The target is a thiol peroxidase from Gammaproteobacteria.

Target sequence: MSVVTFLGSPVSIAGSLPTAGQIAPGFTLCTVDLSDITLADFKGKKVVLNIFPSIDTPVCATSVRTFNEVAASKENTVVLCISADLPFATKRFCSAENIHNVQTASLFRAPDFAENYGVAISDGPLAGLASRAVIVINEDGIVIHSELVNEITEEPSYETALSIL

Starting minibinder sequence: MSEEDRELERQIREEAAKFRRILENILEFLRERSGNPAAREWIRWAEEDMRELDEGVREMIAELRS

Predicted structure:
Amino acid sequence: MSVVTFLGSPVSIAGSLPTAGQIAPGFTLCTVDLSDITLADFKGKKVVLNIFPSIDTPVCATSVRTFNEVAASKENTVVLCISADLPFATKRFCSAENIHNVQTASLFRAPDFAENYGVAISDGPLAGLASRAVIVINEDGIVIHSELVNEITEEPSYETALSIL
Amino acid sequence: MSEEDRELERQIREEAAKFRRILENILEFLRERSGNPAAREWIRWAEEDMRELDEGVREMIAELRS
């Protein structure tokens, strides 16, 4: 269990964030086409998990645009932007913002993901959403970077995550 | 419409109802803090998502039925 803040108010996070050197937990998430993707689908590639409460919030939108720009220049890398949004919301956002270099995935039918990755908001008004985190998984399924952002309204450390791609 | 499609429709409606309750809780929390500019930005987001939620659900269900 971890504690972060939302506008300075404490927020409890269930689970444990994976740390560098650990085997990344598996997952099955829902794409905008209502199909499933798994971590195993990306074996042989680096995978960036860009996790946030909801895509339409100001900081979340900025993180998606930032990773979208960088993903265009990185070989053998997949960026998954992950939230509890229903697929319609992420589909609409990506269309409106011309987001083509990252993939969005929804937790809406993946009840275990947020706790397995230590991002499950367990109390307060955001309970049920995922907190803000960035996790990088190497080609062999091993975590090589992770960050749980201390204040949910703040941006992650983009440079740190991107430097290892 | 297949039975699998009907089950997915029920799941979408159930998860949308949960998301609506989360948005309502977020708005209540933020409105008590509306003197904070960051809270006002998040209020605008939550209000827009609330207005669009029903239409988004209808769009997803229409795609299942097509």

Every structure and binding outcome here is a computed prediction, and none has been measured experimentally.

## Mutant 1: I22Y/E63R

The template, the best design so far, is initially the starting sequence. Its Ile22 rests on target Gly128 and Leu129, and its Glu63 forms a salt bridge with target Lys91. Is it correct to say that I22Y/E63R outperforms the template?

Result: Incorrect; predicted binding is far worse. Tyr22 keeps the same partners, but Arg63 puts a positive charge beside target Lys91, and binder Glu52 now lies near target Asp56. Repulsion probably contributes, though the bulkier tyrosine may too.

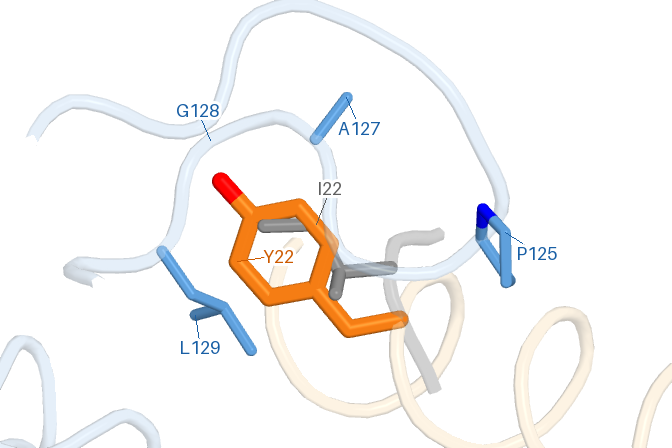
I22Y beside target Pro125, Ala127, Gly128 and Leu129, with the old side chain gray, the new one orange and target residues blue. In every panel, a dashed line is a polar contact in that particular model; the discussion ignores those that don't recur across predictions.

## Mutant 2: V57D

Binder Val57, in the second helix, only grazes target Leu86 and Phe88. Does V57D improve binding?

Result: No, it makes predicted binding worse. Asp57 brushes only Leu86, a poor partner for a charge. Contacts also shift elsewhere, with binder Ile12 leaving target Phe108 and binder Glu52 losing its salt bridge to target Arg92, which suggests a disturbed fit.

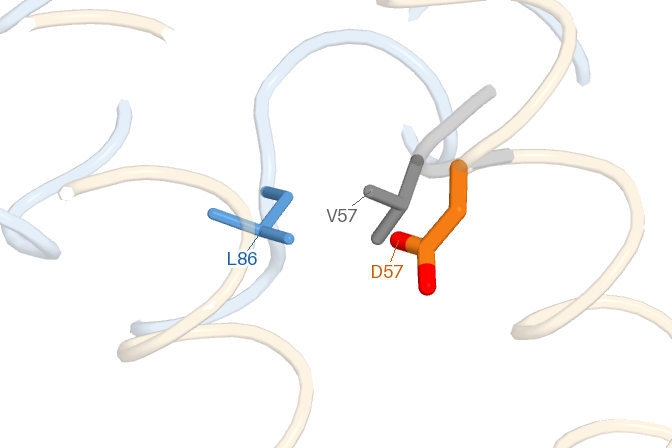
V57D beside target Leu86.

## Mutant 3: F19I/R33A

In the binder's first helix, Phe19 packs against target Leu129, while Arg33 skims target Ser9. Should we expect F19I/R33A to boost binding?

Result: No, a decline is predicted. Ile19 contacts target Leu86 instead, and Ala33 has no lasting partner. Both side chains shrink, but these contacts do not reveal which change is costly.

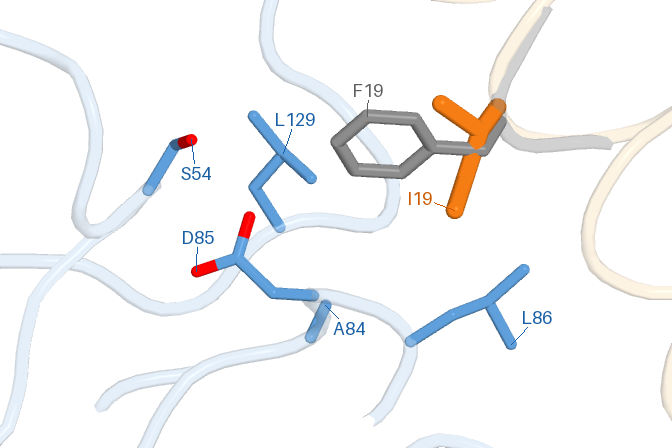
F19I near target Ser54, Ala84, Asp85, Leu86 and Leu129.

## Mutant 4: E14A/W45Y

Binder Glu14 makes no consistent contact, while Trp45 covers target Ser54, Asp56 and Thr57. What happens to binding with E14A/W45Y?

Result: It is predicted to stay put. Ala14 remains out of contact, and Tyr45 trades target Ser54 for Pro58. One aromatic ring can plausibly replace another here, but the template is retained.

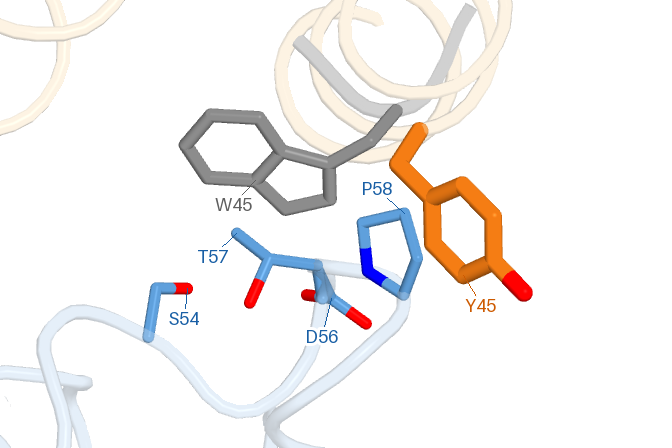
W45Y beside target Ser54, Asp56, Thr57 and Pro58.

## Mutant 5: A38W/M60L

Binder Ala38 just reaches target Leu7, and Met60 lies against target Pro87 and Phe88. Is A38W/M60L positive, negative or null for affinity?

Result: Negative, by prediction. Trp38 packs on target Leu7 and Val59, while Leu60 abandons Pro87 and Phe88 for target Leu34. Losing those rings may outweigh the new contacts, or tryptophan may be too bulky.

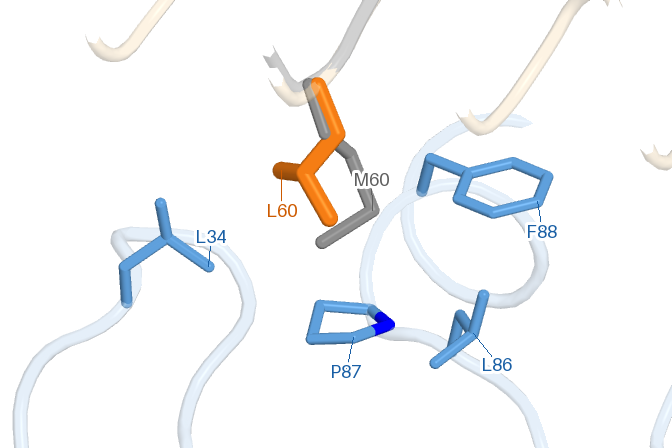
M60L among target Leu34, Leu86, Pro87 and Phe88.

## Mutant 6: E48R/M60Q

Binder Glu48 has no regular partner, and Met60 sits on target Pro87 and Phe88. Which direction does binding move with E48R/M60Q?

Result: Upward in the prediction, and this becomes the template. Arg48 hydrogen-bonds to the backbone of target Asp56. Gln60 packs on target Leu34 and Phe88 and hydrogen-bonds to the Phe88 backbone. Both bring hydrogen-bond donors to the target's main chain, so either could account for the gain.

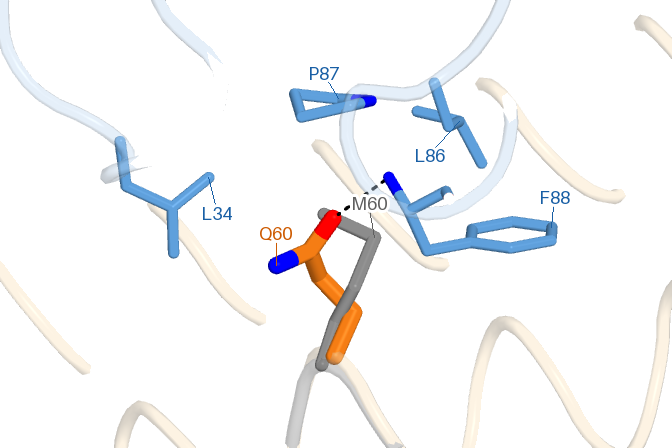
M60Q among target Leu34, Leu86, Pro87 and Phe88.

## Mutant 7: L8E/L53W

Binder Leu8 nestles against target Leu34, Phe108 and Arg109, and Leu53 against target Phe88. Is it correct that L8E/L53W outperforms the template?

Result: Incorrect; it is predicted to underperform. Glu8 gains a salt bridge with Arg109 but gives up the hydrophobic packing, while Trp53 adds target Leu86. The bridge may not repay the lost packing, though crowding by tryptophan is also possible.

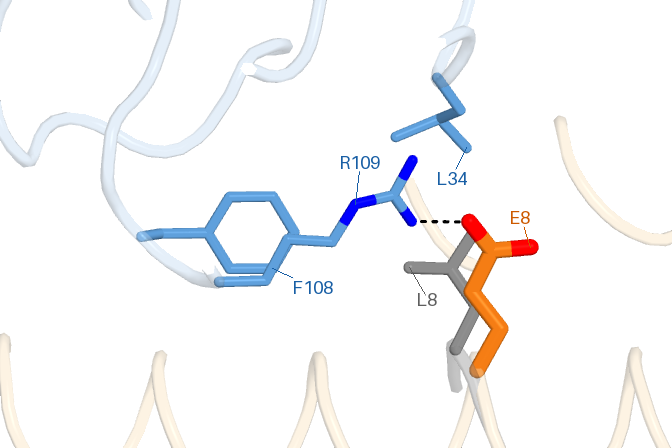
L8E beside target Leu34, Phe108 and Arg109.

## Mutant 8: D49P

Binder Asp49, midway along the second helix, sits near two like charges, target Asp56 and Asp85. Does D49P improve binding?

Result: No, modelled binding gets worse. Pro49 removes the repulsion and touches Asp56, but binder Arg48 loses its hydrogen bond. Proline lacks the backbone NH that a helix relies on, so distortion is a likely cause.

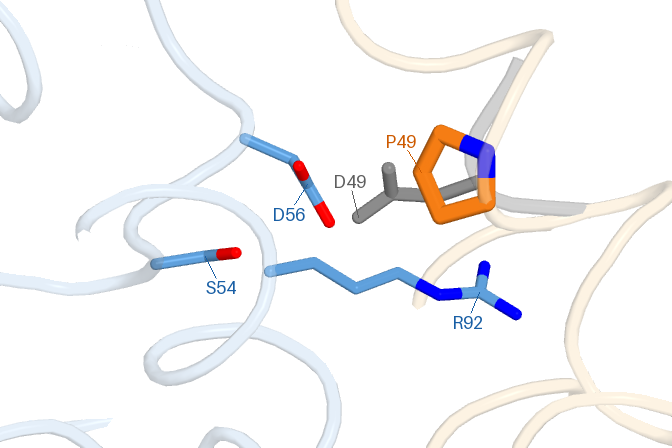
D49P near target Ser54, Asp56 and Arg92.

## Mutant 9: E41G/W45E

Binder Glu41 leans on target Pro58, and Trp45 spans target Ser54, Asp56 and Thr57. Should we expect a boost from E41G/W45E?

Result: No, a large decline is predicted. Gly41 loses contact, and Glu45 touches only Asp56 and Pro58. An acid now replaces a broad ring beside an acidic target residue, and glycine may loosen the helix; both could hurt.

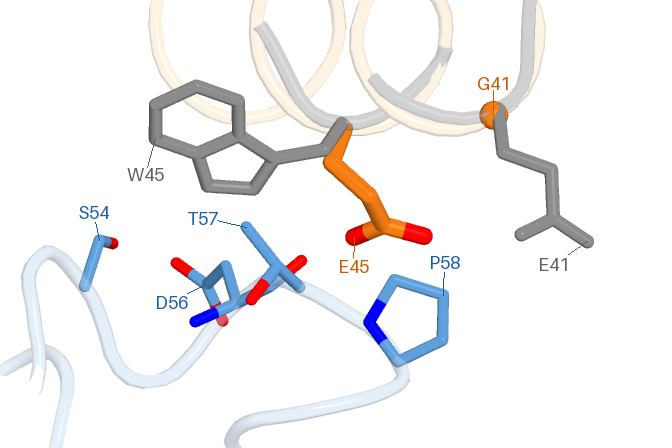
W45E and E41G beside target Ser54, Asp56, Thr57 and Pro58.

## Mutant 10: I12V/W45Y

Binder Ile12 packs against target Phe108, and Trp45 against target Ser54, Asp56 and Thr57. What happens to binding with I12V/W45Y?

Result: It goes down in the prediction. Val12 still reaches Phe108, Tyr45 again swaps Ser54 for Pro58, and binder Arg48 loses its hydrogen bond. Since tyrosine was tolerated in mutant 4, a looser fit of the smaller valine is suspected, though unproven.

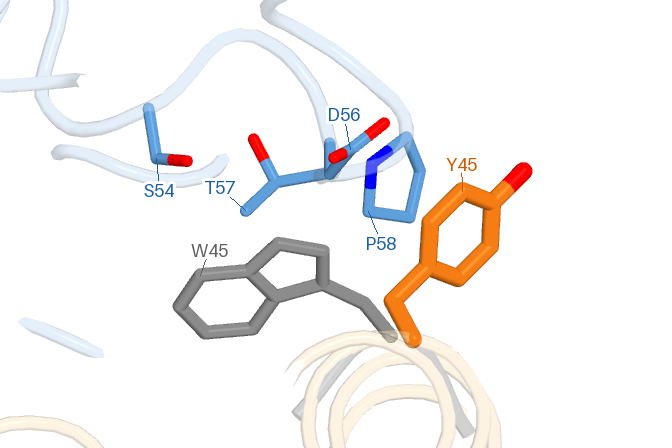
W45Y with target Ser54, Asp56, Thr57 and Pro58.

## Mutant 11: I26T/W45Y

Binder Ile26 rests on target Pro125 and Leu126, with Trp45 in its usual place over target Ser54, Asp56 and Thr57. How does I26T/W45Y rate for affinity?

Result: Null, as predicted affinity hardly moves, and the template stays. Thr26 exchanges its packing for a hydrogen bond to the Pro125 backbone, perhaps an even trade. Tyr45 shifts as before and binder Arg48 again loses its bond, so that loss alone is unlikely to explain mutant 10.

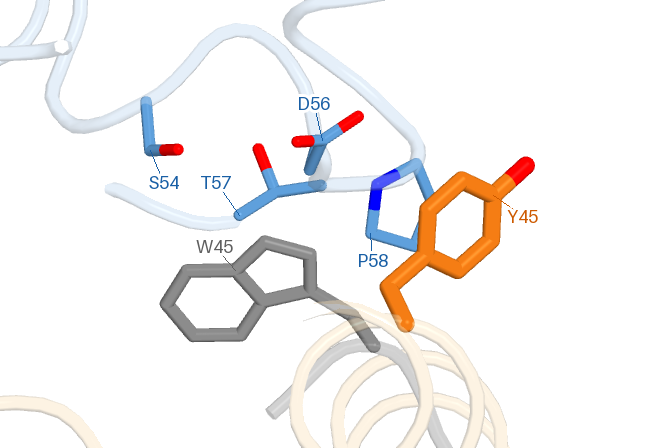
W45Y against target Ser54, Asp56, Thr57 and Pro58.

## Mutant 12: Q60L

Binder Gln60 touches target Leu34 and Phe88 and hydrogen-bonds to the latter's backbone. Which way does binding move with Q60L?

Result: Downward, by prediction. Leu60 keeps only Leu34. As in mutant 5, leucine fails to engage Phe88, which both methionine and glutamine reach, and it cannot supply the hydrogen bond. A longer, unbranched side chain seems to fit better.

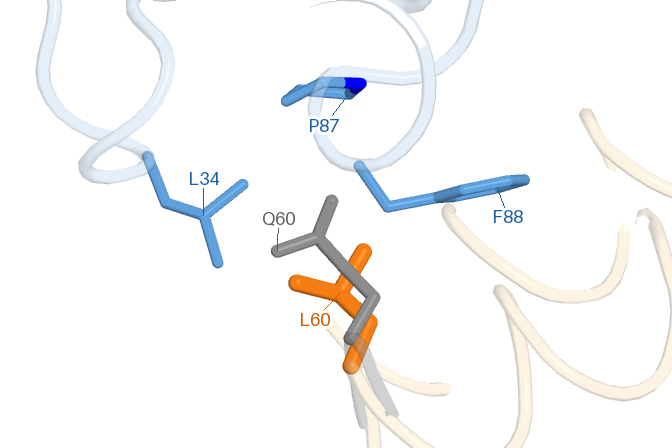
Q60L beside target Leu34, Pro87 and Phe88.

## Mutant 13: Q11D

Binder Gln11 makes only glancing contact with target Phe108 and Arg109. Is it correct that Q11D outperforms the template?

Result: Correct; it is predicted to bind better and becomes the template. Asp11 packs on Phe108 and forms a salt bridge with Arg109, while binder Glu15 reaches target Leu86 and binder Arg48 loses its hydrogen bond. The charge pair is the likely benefit, and unlike L8E it sacrifices no hydrophobic side chain.

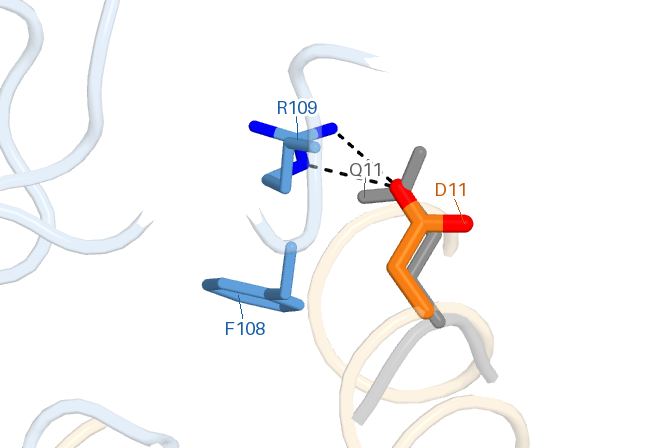
Q11D beside target Phe108 and Arg109.

## Mutant 14: I26A/V57N

Binder Ile26 packs on target Pro125 and Leu126, and Val57 lightly touches target Leu86 and Phe88. Does I26A/V57N improve binding?

Result: No, predicted binding worsens. Ala26 makes only a main-chain hydrogen bond with Pro125, and Asn57 merely brushes Leu86. Binder Asn25 gains backbone hydrogen bonds, but binder Leu8 and Asp11 slip off target Phe108. This echoes mutant 2, hinting that position 57 prefers a nonpolar residue, although alanine may share the blame.

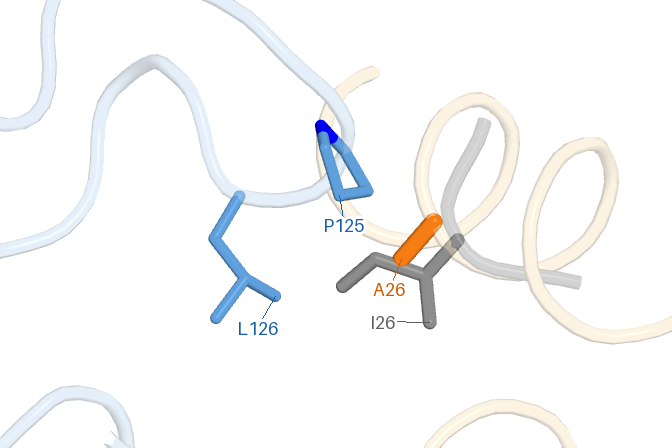
I26A beside target Pro125 and Leu126.

## Mutant 15: E15Q/A38T

Binder Glu15 lies against target Leu86 and Phe108, and Ala38 is at the edge of target Leu7. Should we expect E15Q/A38T to boost binding?

Result: Yes, a boost is predicted, and both mutations enter the template. Gln15 keeps its partners and hydrogen-bonds to the backbone of target Ala84, while Thr38 packs on target Leu7 and Thr153. A neutral amide may suit these nonpolar surroundings, and threonine may fill a small gap; their contributions cannot be separated.

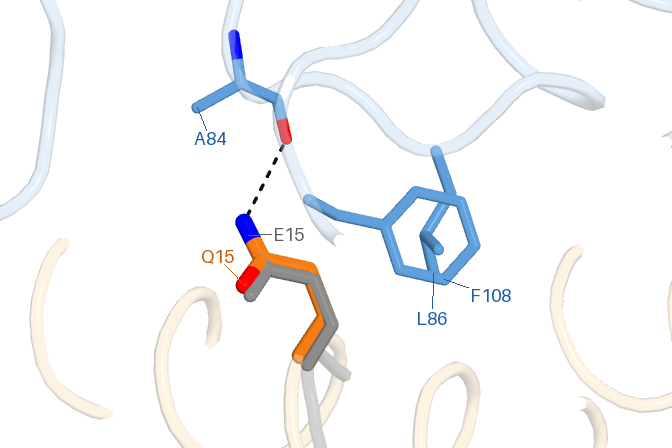
E15Q among target Ala84, Leu86 and Phe108.

## Mutant 16: F19H/F29Y

Binder Phe19 contacts target Leu129, and Phe29 contacts target Phe6, Ser9 and Pro125. What happens to binding with F19H/F29Y?

Result: It stays about level in the prediction, so neither mutation is kept. His19 leaves Leu129 and grazes target Asp85, while Tyr29 holds Phe6 and Pro125 and hydrogen-bonds to Ser9. A loss and a gain may cancel, or both may matter little.

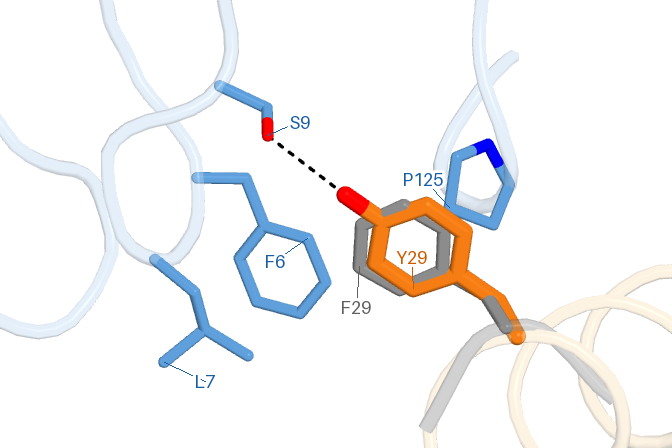
F29Y beside target Phe6, Leu7, Ser9 and Pro125.

## Mutant 17: W45Y

Binder Trp45 still covers target Ser54, Asp56 and Thr57. Is W45Y alone positive, negative or null for affinity?

Result: Null, according to the prediction, and tryptophan stays. Tyr45 packs on target Asp56, Thr57 and Pro58. Either ring apparently serves, which strengthens the suspicion that I12V caused the decline in mutant 10.

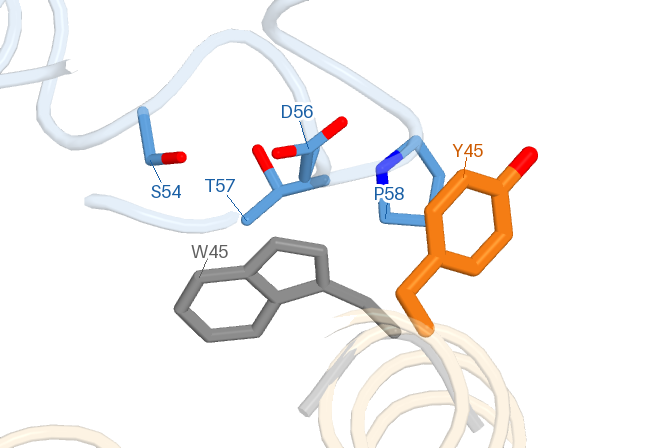
W45Y alongside target Ser54, Asp56, Thr57 and Pro58.

## What the target wants

The best design is mutant 15, carrying Q11D/E15Q/A38T/E48R/M60Q. It is predicted to bind far better than the start, with a confidently modelled interface.

Final sequence: MSEEDRELERDIREQAAKFRRILENILEFLRERSGNPTAREWIRWAERDMRELDEGVREQIAELRS

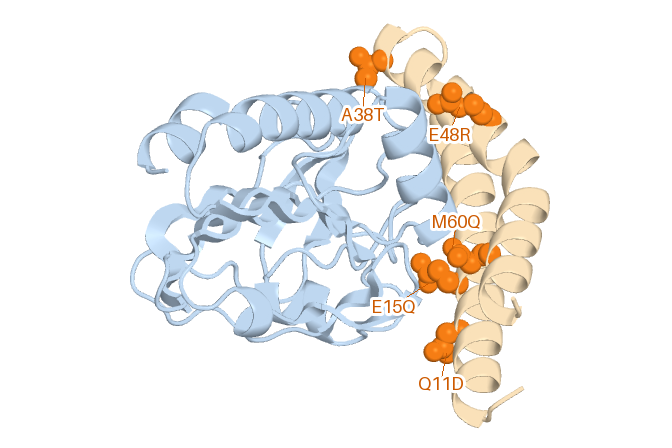
The final complex, with the target pale blue, the binder pale orange and side chains that differ from the start as orange spheres.

The predictions favor hydrophobic packing along both binder helices. In the first, Leu8 and Ile12 cover target Phe108, while Phe19, Ile22, Ile26, Phe29 and Leu30 run from target Leu129 past Pro125 to Phe6. In the second, Trp42 meets target Phe6, Thr57 and Thr153, an aromatic ring at 45 covers target Asp56 and Thr57, and Leu53 and Leu64 meet target Phe88 and Leu34. Several of these were never varied alone, so their roles are inferred largely from contacts.

Around this core, the predictions favor acids at binder positions 11, 52 and 63, facing target Arg109, Arg92 and Lys91. They also favor glutamines at 15 and 60, bonding to the backbone of target Ala84 and Phe88, although Gln15 arrived together with Thr38 and Gln60 with Arg48.

On its own, aspartate at binder position 57, proline at 49 or leucine at 60 lowers predicted binding. Evidence from paired mutations also cautions against trading away the hydrophobic packing at 8 and 12, and against placing like charges opposite target Lys91 or Asp56.